Antibody Fv substitutions against the TBC1D9 GRAM domain

The target was the GRAM domain of human TBC1 domain family member 9.

Target sequence (residues cited without a prefix): ERYRALFRLPKDEKLDGHTDCTLWTPFNKMHILGQMFVSTNYICFTSKEENLCSLIIPLREVTIVEKAD

Starting Fv (heavy chain H:, light chain L:, each numbered sequentially): VH: EVQLLESGGGLVQPGGSLRLSCAASGFTIDDYIMSWVRQAPGKGLEWVSSINPFLEDGYYADSVKGRFTISRDNSKNTLYLQMNSLRAEDTAVYYCARAGFPYFLTNFDMDVWGQGTTVTVSS VL: QAVLTQPASLSASPGASASLTCTLRSGISVGSKNIYWYQQKPGSPPQYLLRYGSDSNKQQGSGVPSRFSGSKDASANAGILLISGLQSEDEADYYCMILHGDDLVFGGGTKLTVL

Predicted structure:
């Protein structure tokens, strides 16, 4: 699928869902518009502005998930 | 005192094999994207291969795909390049480089380089 | 056509500025790429200088003087490395690099001579 190529994910990775969102970068104090993708083993984000920000986070590296207001 | 030290270069005949090693100190290789870049005598830089610890497969330049394999041994903090079916055009200084954090696919700042190890493929 | 094209050589005087270009192949827009720049002196490995994507997406390498800066020329489809206040120590080979598909691609390099 196109999302696997976008993040260079393994060929057998399956997309569970995606959504538009804003990434908060505390270090730079920036809000970055883009899309978040959640798959079997990864959370990924790519910015709307080309080449600004592209992230891949293995779910096994995630230790805490919290809701914030 | 972040350092990379390549070894394993040498003289080899066409069709032969070599394994290059890159020992890292001052940081953990499993925290970074790692790359091999080569430079033929008197020529420019050529990317060879990269490995992202969050992904299964390495990435390879077309010129080496199928012949070279990038790998790492985290217990030894060492990056490897297995080179098979060597050709005269593979003659170069091979550099090991630390690229960006594996979380950021948009950043390939190779900020630490080794001194290189020389591979000569000659009859 | 090569993916990245750099002039083979460039000369400039001490104290002047040098503008090094990295032109992308037709069909690849400079606007969609981060341009990485590296310096290499004879007998030494390359050294990372900076990355330029846009004014809001750039990074100076550690210890790299601010007289080195990046930009883009959209009309020429090129990345630009500007070196102001040239010093004799800036004499070196300079390489640009991009991510294109799954590949990191270097330009052919520019030999900068400071006369």
């Amino acid at each position: 699928e196109r999302y696997r190529a976008l993040f260079r994910l393994p060929k057998d990775e399956k997309l569970d869902g995606h959504t538009d969102c804003t990434l908060w970068t505390p270090f730079n104090k920036m809000h970055i518009l883009g899309q978040m993708f959640v798959s079997t083993n990864y959370i990924c984000f790519t910015s709307k502005e080309e080449n600004l920000c592209s992230l891949i986070i293995p779910l096994r590296e995630v230790t805490i998930v919290e809701k914030a207001d | 005192e972040v350092q990379l030290l390549e070894s394993g270069g040498g003289l080899v005949q066409p069709g032969g094999s070599l394994r290059l090693s890159c020992a890292a100190s001052g940081f953990t290789i499993d925290d970074y994207i790692m790359s091999w870049v080569r430079q033929a005598p008197g020529k420019g830089l050529e990317w060879v291969s990269s490995i992202n610890p969050f992904l299964e497969d390495g990435y390879y330049a077309d010129s080496v795909k199928g012949r070279f394999t990038i790998s790492r041994d985290n217990s030894k903090n060492t990056l490897y390049l297995q080179m098979n079916s060597l050709r005269a055009e593979d003659t170069a200084v091979y550099y090991c480089a630390r690229a960006g954090f594996p979380y950021f696919l948009t950043n390939f700042d190779m900020d630490v380089w080794g001194q290189g190890t020389t591979v000569t493929v000659s009859s | 056509q090569a993916v990245l094209t750099q002039p083979a050589s460039l000369s400039a005087s001490p104290g002047a500025s040098a503008s090094l270009t990295c032109t992308l192949r037709s069909g690849i827009s400079v606007g969609s790429k981060n341009i990485y720049w590296y310096q290499q002196k004879p007998g030494s490995p390359p050294q990372y200088l900076l990355r330029y994507g846009s004014d809001s997406n750039k990074q100076q390498g550690s210890g790299v003087p601010s007289r080195f800066s990046g930009s883009k020329d959209a009309s020429a489809n090129a990345g630009i490395l500007l070196i102001s206040g040239l010093q004799s120590e800036d004499e070196a080979d300079y390489y640009c690099m991009i991510l294109h598909g799954d590949d990191l691609v270097f330009g052919g390099g520019t030999k900068l001579t400071v006369l």

Every structure and binding outcome here was predicted by computation, with no experimental measurements behind it.

1. Flag on H:Y103H with H:T106Y: predicted affinity about level with the starting design, which remained the reference. In CDR-H3, H:Y103 had made a backbone-to-backbone hydrogen bond with I56 and rested against I57, while H:T106 lay against S54. The variant could not be placed reliably, so its contacts could not explain the tie.

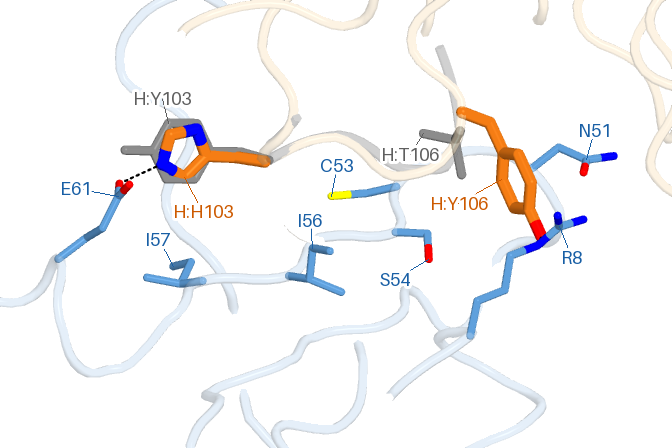
H:Y103H and H:T106Y with target residues including S54, I56 and I57, showing old side chains in gray, new ones in orange and the target in blue. These views use one predicted model apiece and draw its polar contacts as dashes; the discussion ignores those that don't recur across predictions.

2. The H:P102K plus H:N107D variant brought no real gain or loss in predicted binding and was set aside. In CDR-H3, the proline had grazed I56, and the lysine only grazed I56 and E61. Neither residue at H:107 held a steady contact. The new charges apparently found no firm partners.

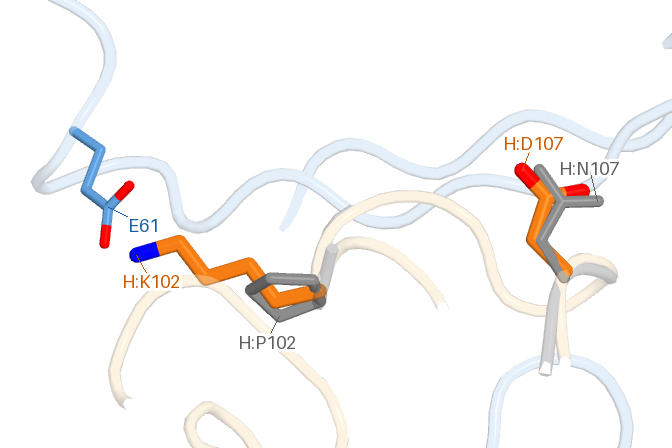
H:P102K and H:N107D, shown with target E61.

3. Swapped into the reference, H:F54L and L:S54N slightly impaired predicted binding and were dropped. H:F54 in CDR-H2 had sat against P58 and E61, its backbone hydrogen-bonded to Y42, whereas L:S54 in CDR-L2 hardly reached E49. Losing the aromatic ring may have cost some packing, but the new pose was uncertain and neither substitution was tested alone.

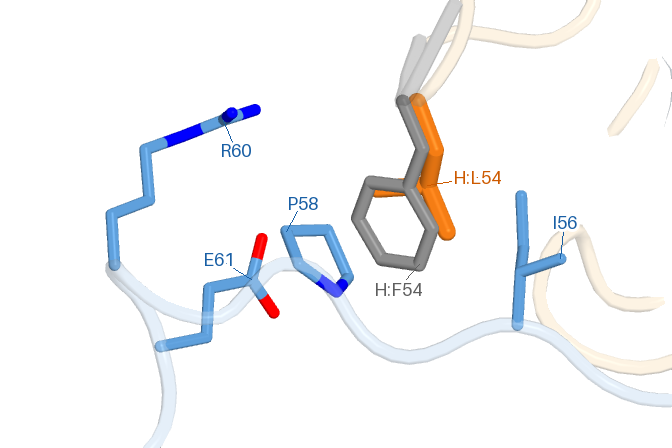
H:F54L, shown with target I56, P58, R60 and E61.

4. For H:Y59E with L:D102E, computed binding came out at parity with the reference, which stayed. Both original residues had engaged R8, H:Y59 in CDR-H2 by packing and L:D102 in CDR-L3 by a salt bridge. Glutamate can suit an arginine, but no dependable pose showed whether either one paired with it.

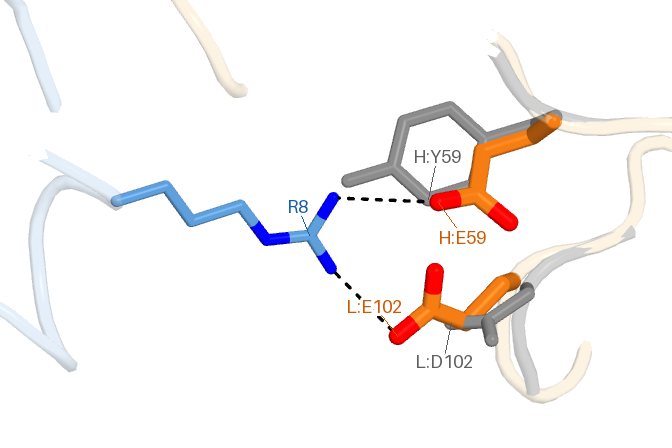
H:Y59E and L:D102E with target R8, the old binder overlaid on the new pose.

5. Flag on L:L99R with L:D102T: little predicted effect on affinity, so neither was kept. These CDR-L3 changes put a positive charge near R8 and reduced the salt bridge to a glancing contact. Both looked unfavorable, though a new hydrogen bond from H:T106 to the S54 backbone may have compensated.

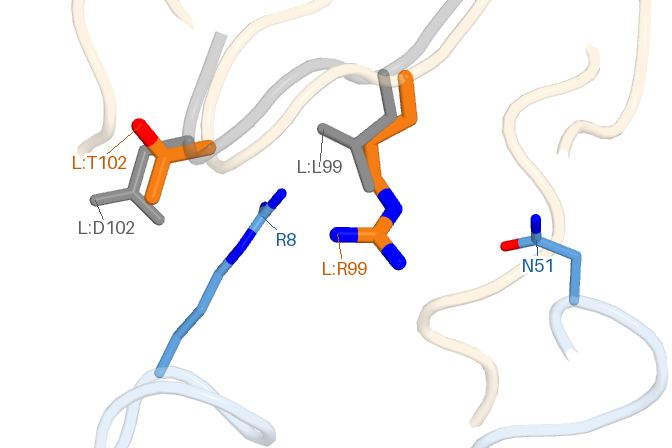
L:L99R and L:D102T, shown with target R8 and N51.

6. The H:F101G plus H:P102K variant was a drop, predicted to bind worse. H:F101 had made no steady contact, H:P102 had only brushed I56, and the new pose was unreliable, so contacts did not explain the loss. Introducing glycine while removing proline may have loosened CDR-H3. Since H:P102K had been tolerated in trial 2, suspicion fell on the glycine or the combination.

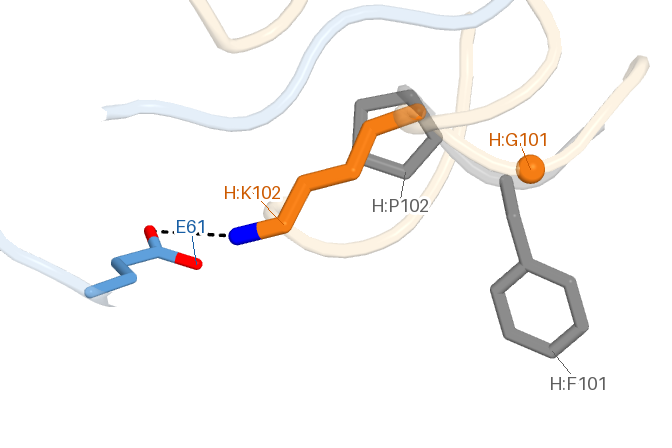
H:F101G and H:P102K, shown with target E61.

7. Placed in the reference, L:N57S and L:D102T left modelled binding about the same and were not retained. L:N57 in CDR-L2 had hydrogen-bonded to the N51 backbone and leaned on L52, and L:D102 had paired with R8. Without a trustworthy pose, it was unclear why replacing both was tolerated.

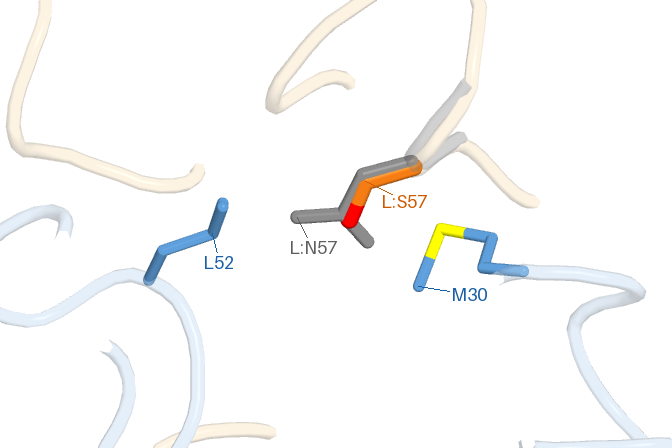
L:N57S with target M30 and L52, the old binder overlaid on the new pose.

8. For H:N107L alone, the predicted result was a gain in binding, and it became the reference. The asparagine had held no steady contact, and the leucine only skimmed L52. Elsewhere, H:F101 settled against F27, while R8 gained a salt bridge from H:D57 and a hydrogen bond from H:Y59. H:F54 lost its Y42 and E61 contacts, and H:L55 left R8. The leucine probably helped indirectly, by changing how CDR-H3 sat beside a hydrophobic patch.

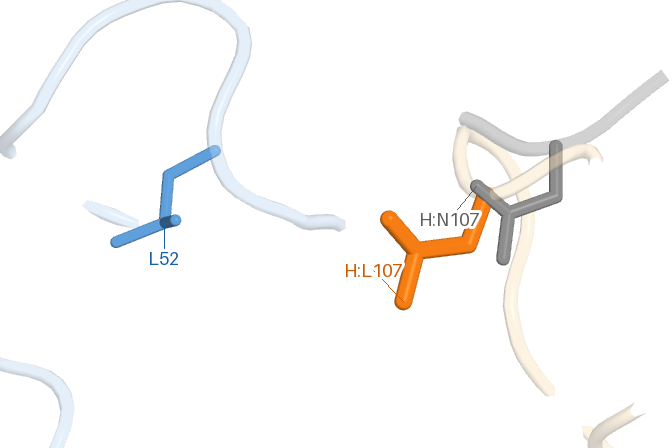
H:N107L, shown with target L52.

9. Flag on H:P102K with L:D102N: a slight predicted affinity loss, so the reference stood. The lysine formed a salt bridge with E61, but the neutral asparagine gave up the one with R8. The pose shifted, bringing H:Y103 against I56, P58 and E61 while H:D57 and H:G58 lost their bonds to R8. The losses around R8 seemed to outweigh the gains.

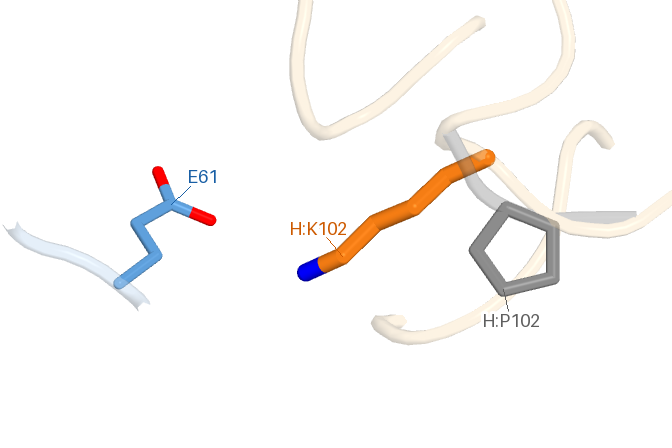
H:P102K, shown with target E61.

10. The L:N57S variant was predicted to bind worse and was discarded. Asparagine had rested on L52, whereas the shorter serine scarcely reached M30 and L52. Hydrogen bonds from L:S32 and L:N34 to N51 also disappeared, as did H:Y103 packing against I57. Serine probably supported this edge too little here. Its tie in trial 7 had come with a second substitution and an earlier reference, suggesting that context mattered.

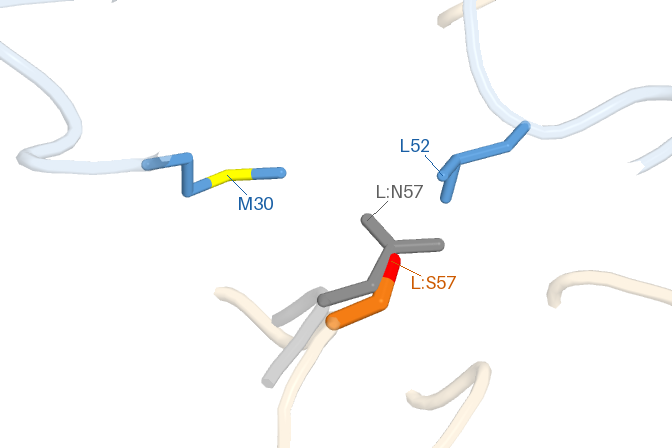
L:N57S, shown with target M30 and L52.

11. Swapped in together, H:N52R and H:L105I boosted predicted binding and were carried forward. In CDR-H2, asparagine had only brushed R8, but the longer arginine hydrogen-bonded to the backbone of F7 and R8, despite approaching a like charge. In CDR-H3, isoleucine kept the backbone pairing with S54 and the packing against S54 and I56, exchanging L55 for F7. Either the hydrogen bonds or the altered hydrophobic fit could have been responsible.

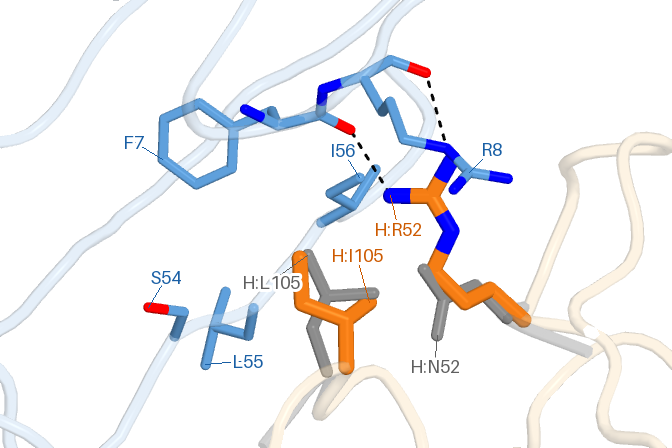
H:N52R and H:L105I, shown with target F7, R8, S54, L55 and I56.

12. With H:Y103K and L:N57L, modelled binding roughly matched the reference, and neither was adopted. Lysine preserved the backbone bond to I56 and traded packing against I57 for a salt bridge with E61. Leucine covered F27, N28 and L52, but its nonpolar side chain could not keep the hydrogen bond to N51. The exchanges may have cancelled out.

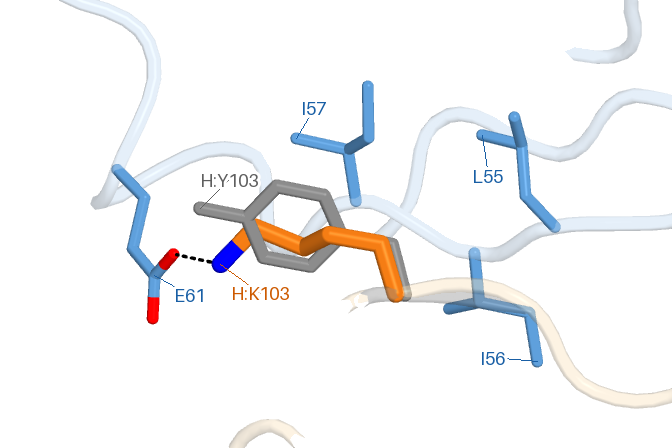
H:Y103K, shown with target L55, I56, I57 and E61.

13. Flag on H:Y59W with L:S54R: essentially no change in expected affinity, and no change of reference. Tryptophan lost the tyrosine's hydrogen bond and packing with R8, while arginine turned a faint contact with E49 into a salt bridge. A gain on one side plausibly offset a loss on the other.

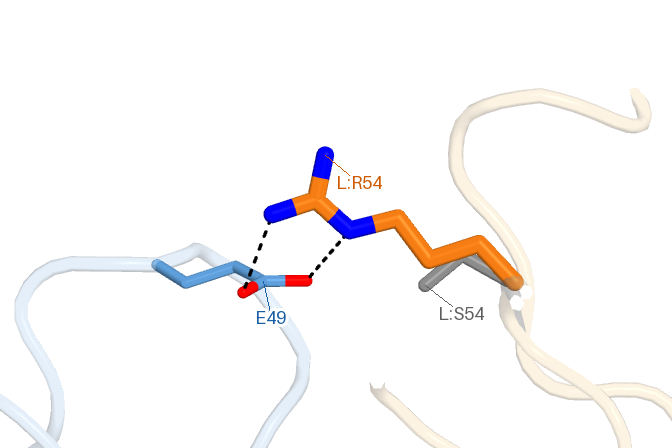
L:S54R, shown with target E49.

14. The H:R52Q plus L:N57W variant was a keeper, predicted to bind better, and became the reference. Glutamine retained the hydrogen bond to the F7 backbone, losing the one to R8 but also removing the adjacent like charge. Where L:N57 had engaged N51 and L52, tryptophan spread across T25, F27, N28, M30, I32, L52 and C53 and hydrogen-bonded to the L52 backbone. H:Y103 also gained a hydrogen bond to E61, and L:S56 one to N28. The broad indole seemed well suited to this largely hydrophobic patch, though its effect could not be separated from the charge relief.

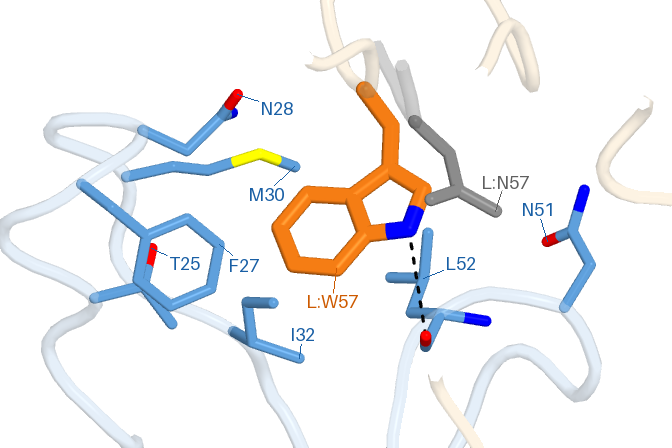
L:N57W, shown with target T25, F27, N28, M30, I32, N51 and L52.

15. Introduced into the reference, H:D57E and L:D102W did not appreciably alter predicted binding and were left out. The longer glutamate in CDR-H2 made a salt bridge with R8, which aspartate had only grazed, while tryptophan replaced the light chain's salt bridge with packing. H:G58 and H:Y59 lost their hydrogen bonds to R8, which appeared to have changed partners without net benefit.

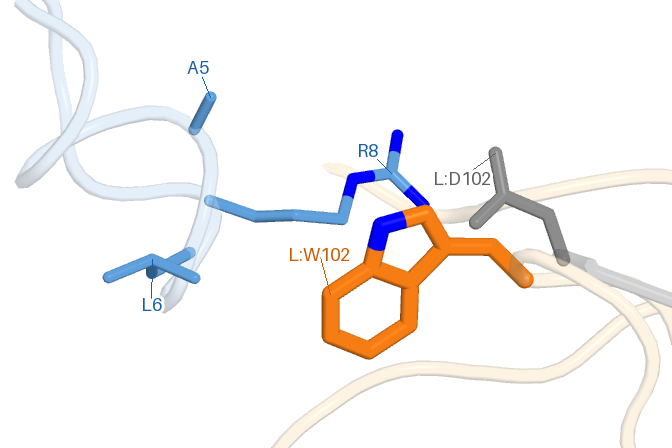
L:D102W, shown with target A5, L6 and R8.

The best design overall came from trial 14 and differed from the start by H:N52Q, H:L105I, H:N107L and L:N57W. It was predicted to bind far better than the starting Fv, with moderate confidence in the modelled interface.

Final sequence: VH: EVQLLESGGGLVQPGGSLRLSCAASGFTIDDYIMSWVRQAPGKGLEWVSSIQPFLEDGYYADSVKGRFTISRDNSKNTLYLQMNSLRAEDTAVYYCARAGFPYFITLFDMDVWGQGTTVTVSS VL: QAVLTQPASLSASPGASASLTCTLRSGISVGSKNIYWYQQKPGSPPQYLLRYGSDSWKQQGSGVPSRFSGSKDASANAGILLISGLQSEDEADYYCMILHGDDLVFGGGTKLTVL

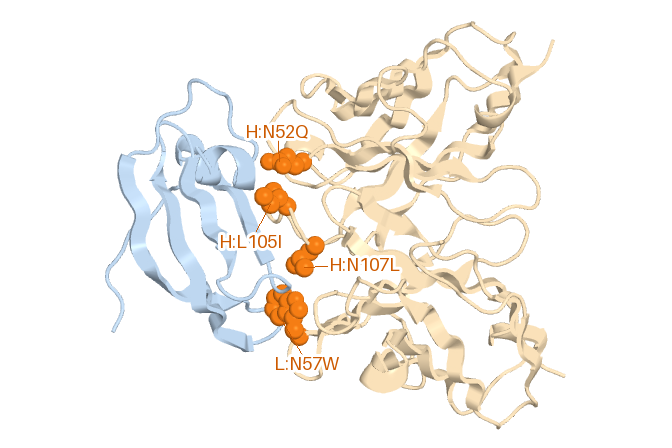
The final complex, with the target pale blue, the binder pale orange and the side chains that differ from the start as orange spheres.

The predictions favored a CDR-H3 that paired with the target strand, through the backbones of H:Y103 at I56 and H:I105 at S54. Hydrophobic side chains surrounded that pairing: H:F101 and H:F104 on F27, H:I105 on F7 and H:L107 on C53. They also favored a large aromatic hydrogen-bond donor at L:57, covering the patch around F27, M30 and L52, together with a neutral polar residue at H:52 long enough to reach the F7 backbone. H:F54 and H:L55 added packing around P58 and Y42. R8 was held by H:G58, H:Y59 and L:D102, although several paired variants tolerated losing that aspartate.

The changes to avoid, by these predictions, were serine at L:57 once H:L107 was present, glycine at H:101 combined with loss of the neighboring proline and, more tentatively, removal of the H:F54 ring. Variants that added salt bridges to E61 or E49 while giving up other contacts brought no net predicted gain.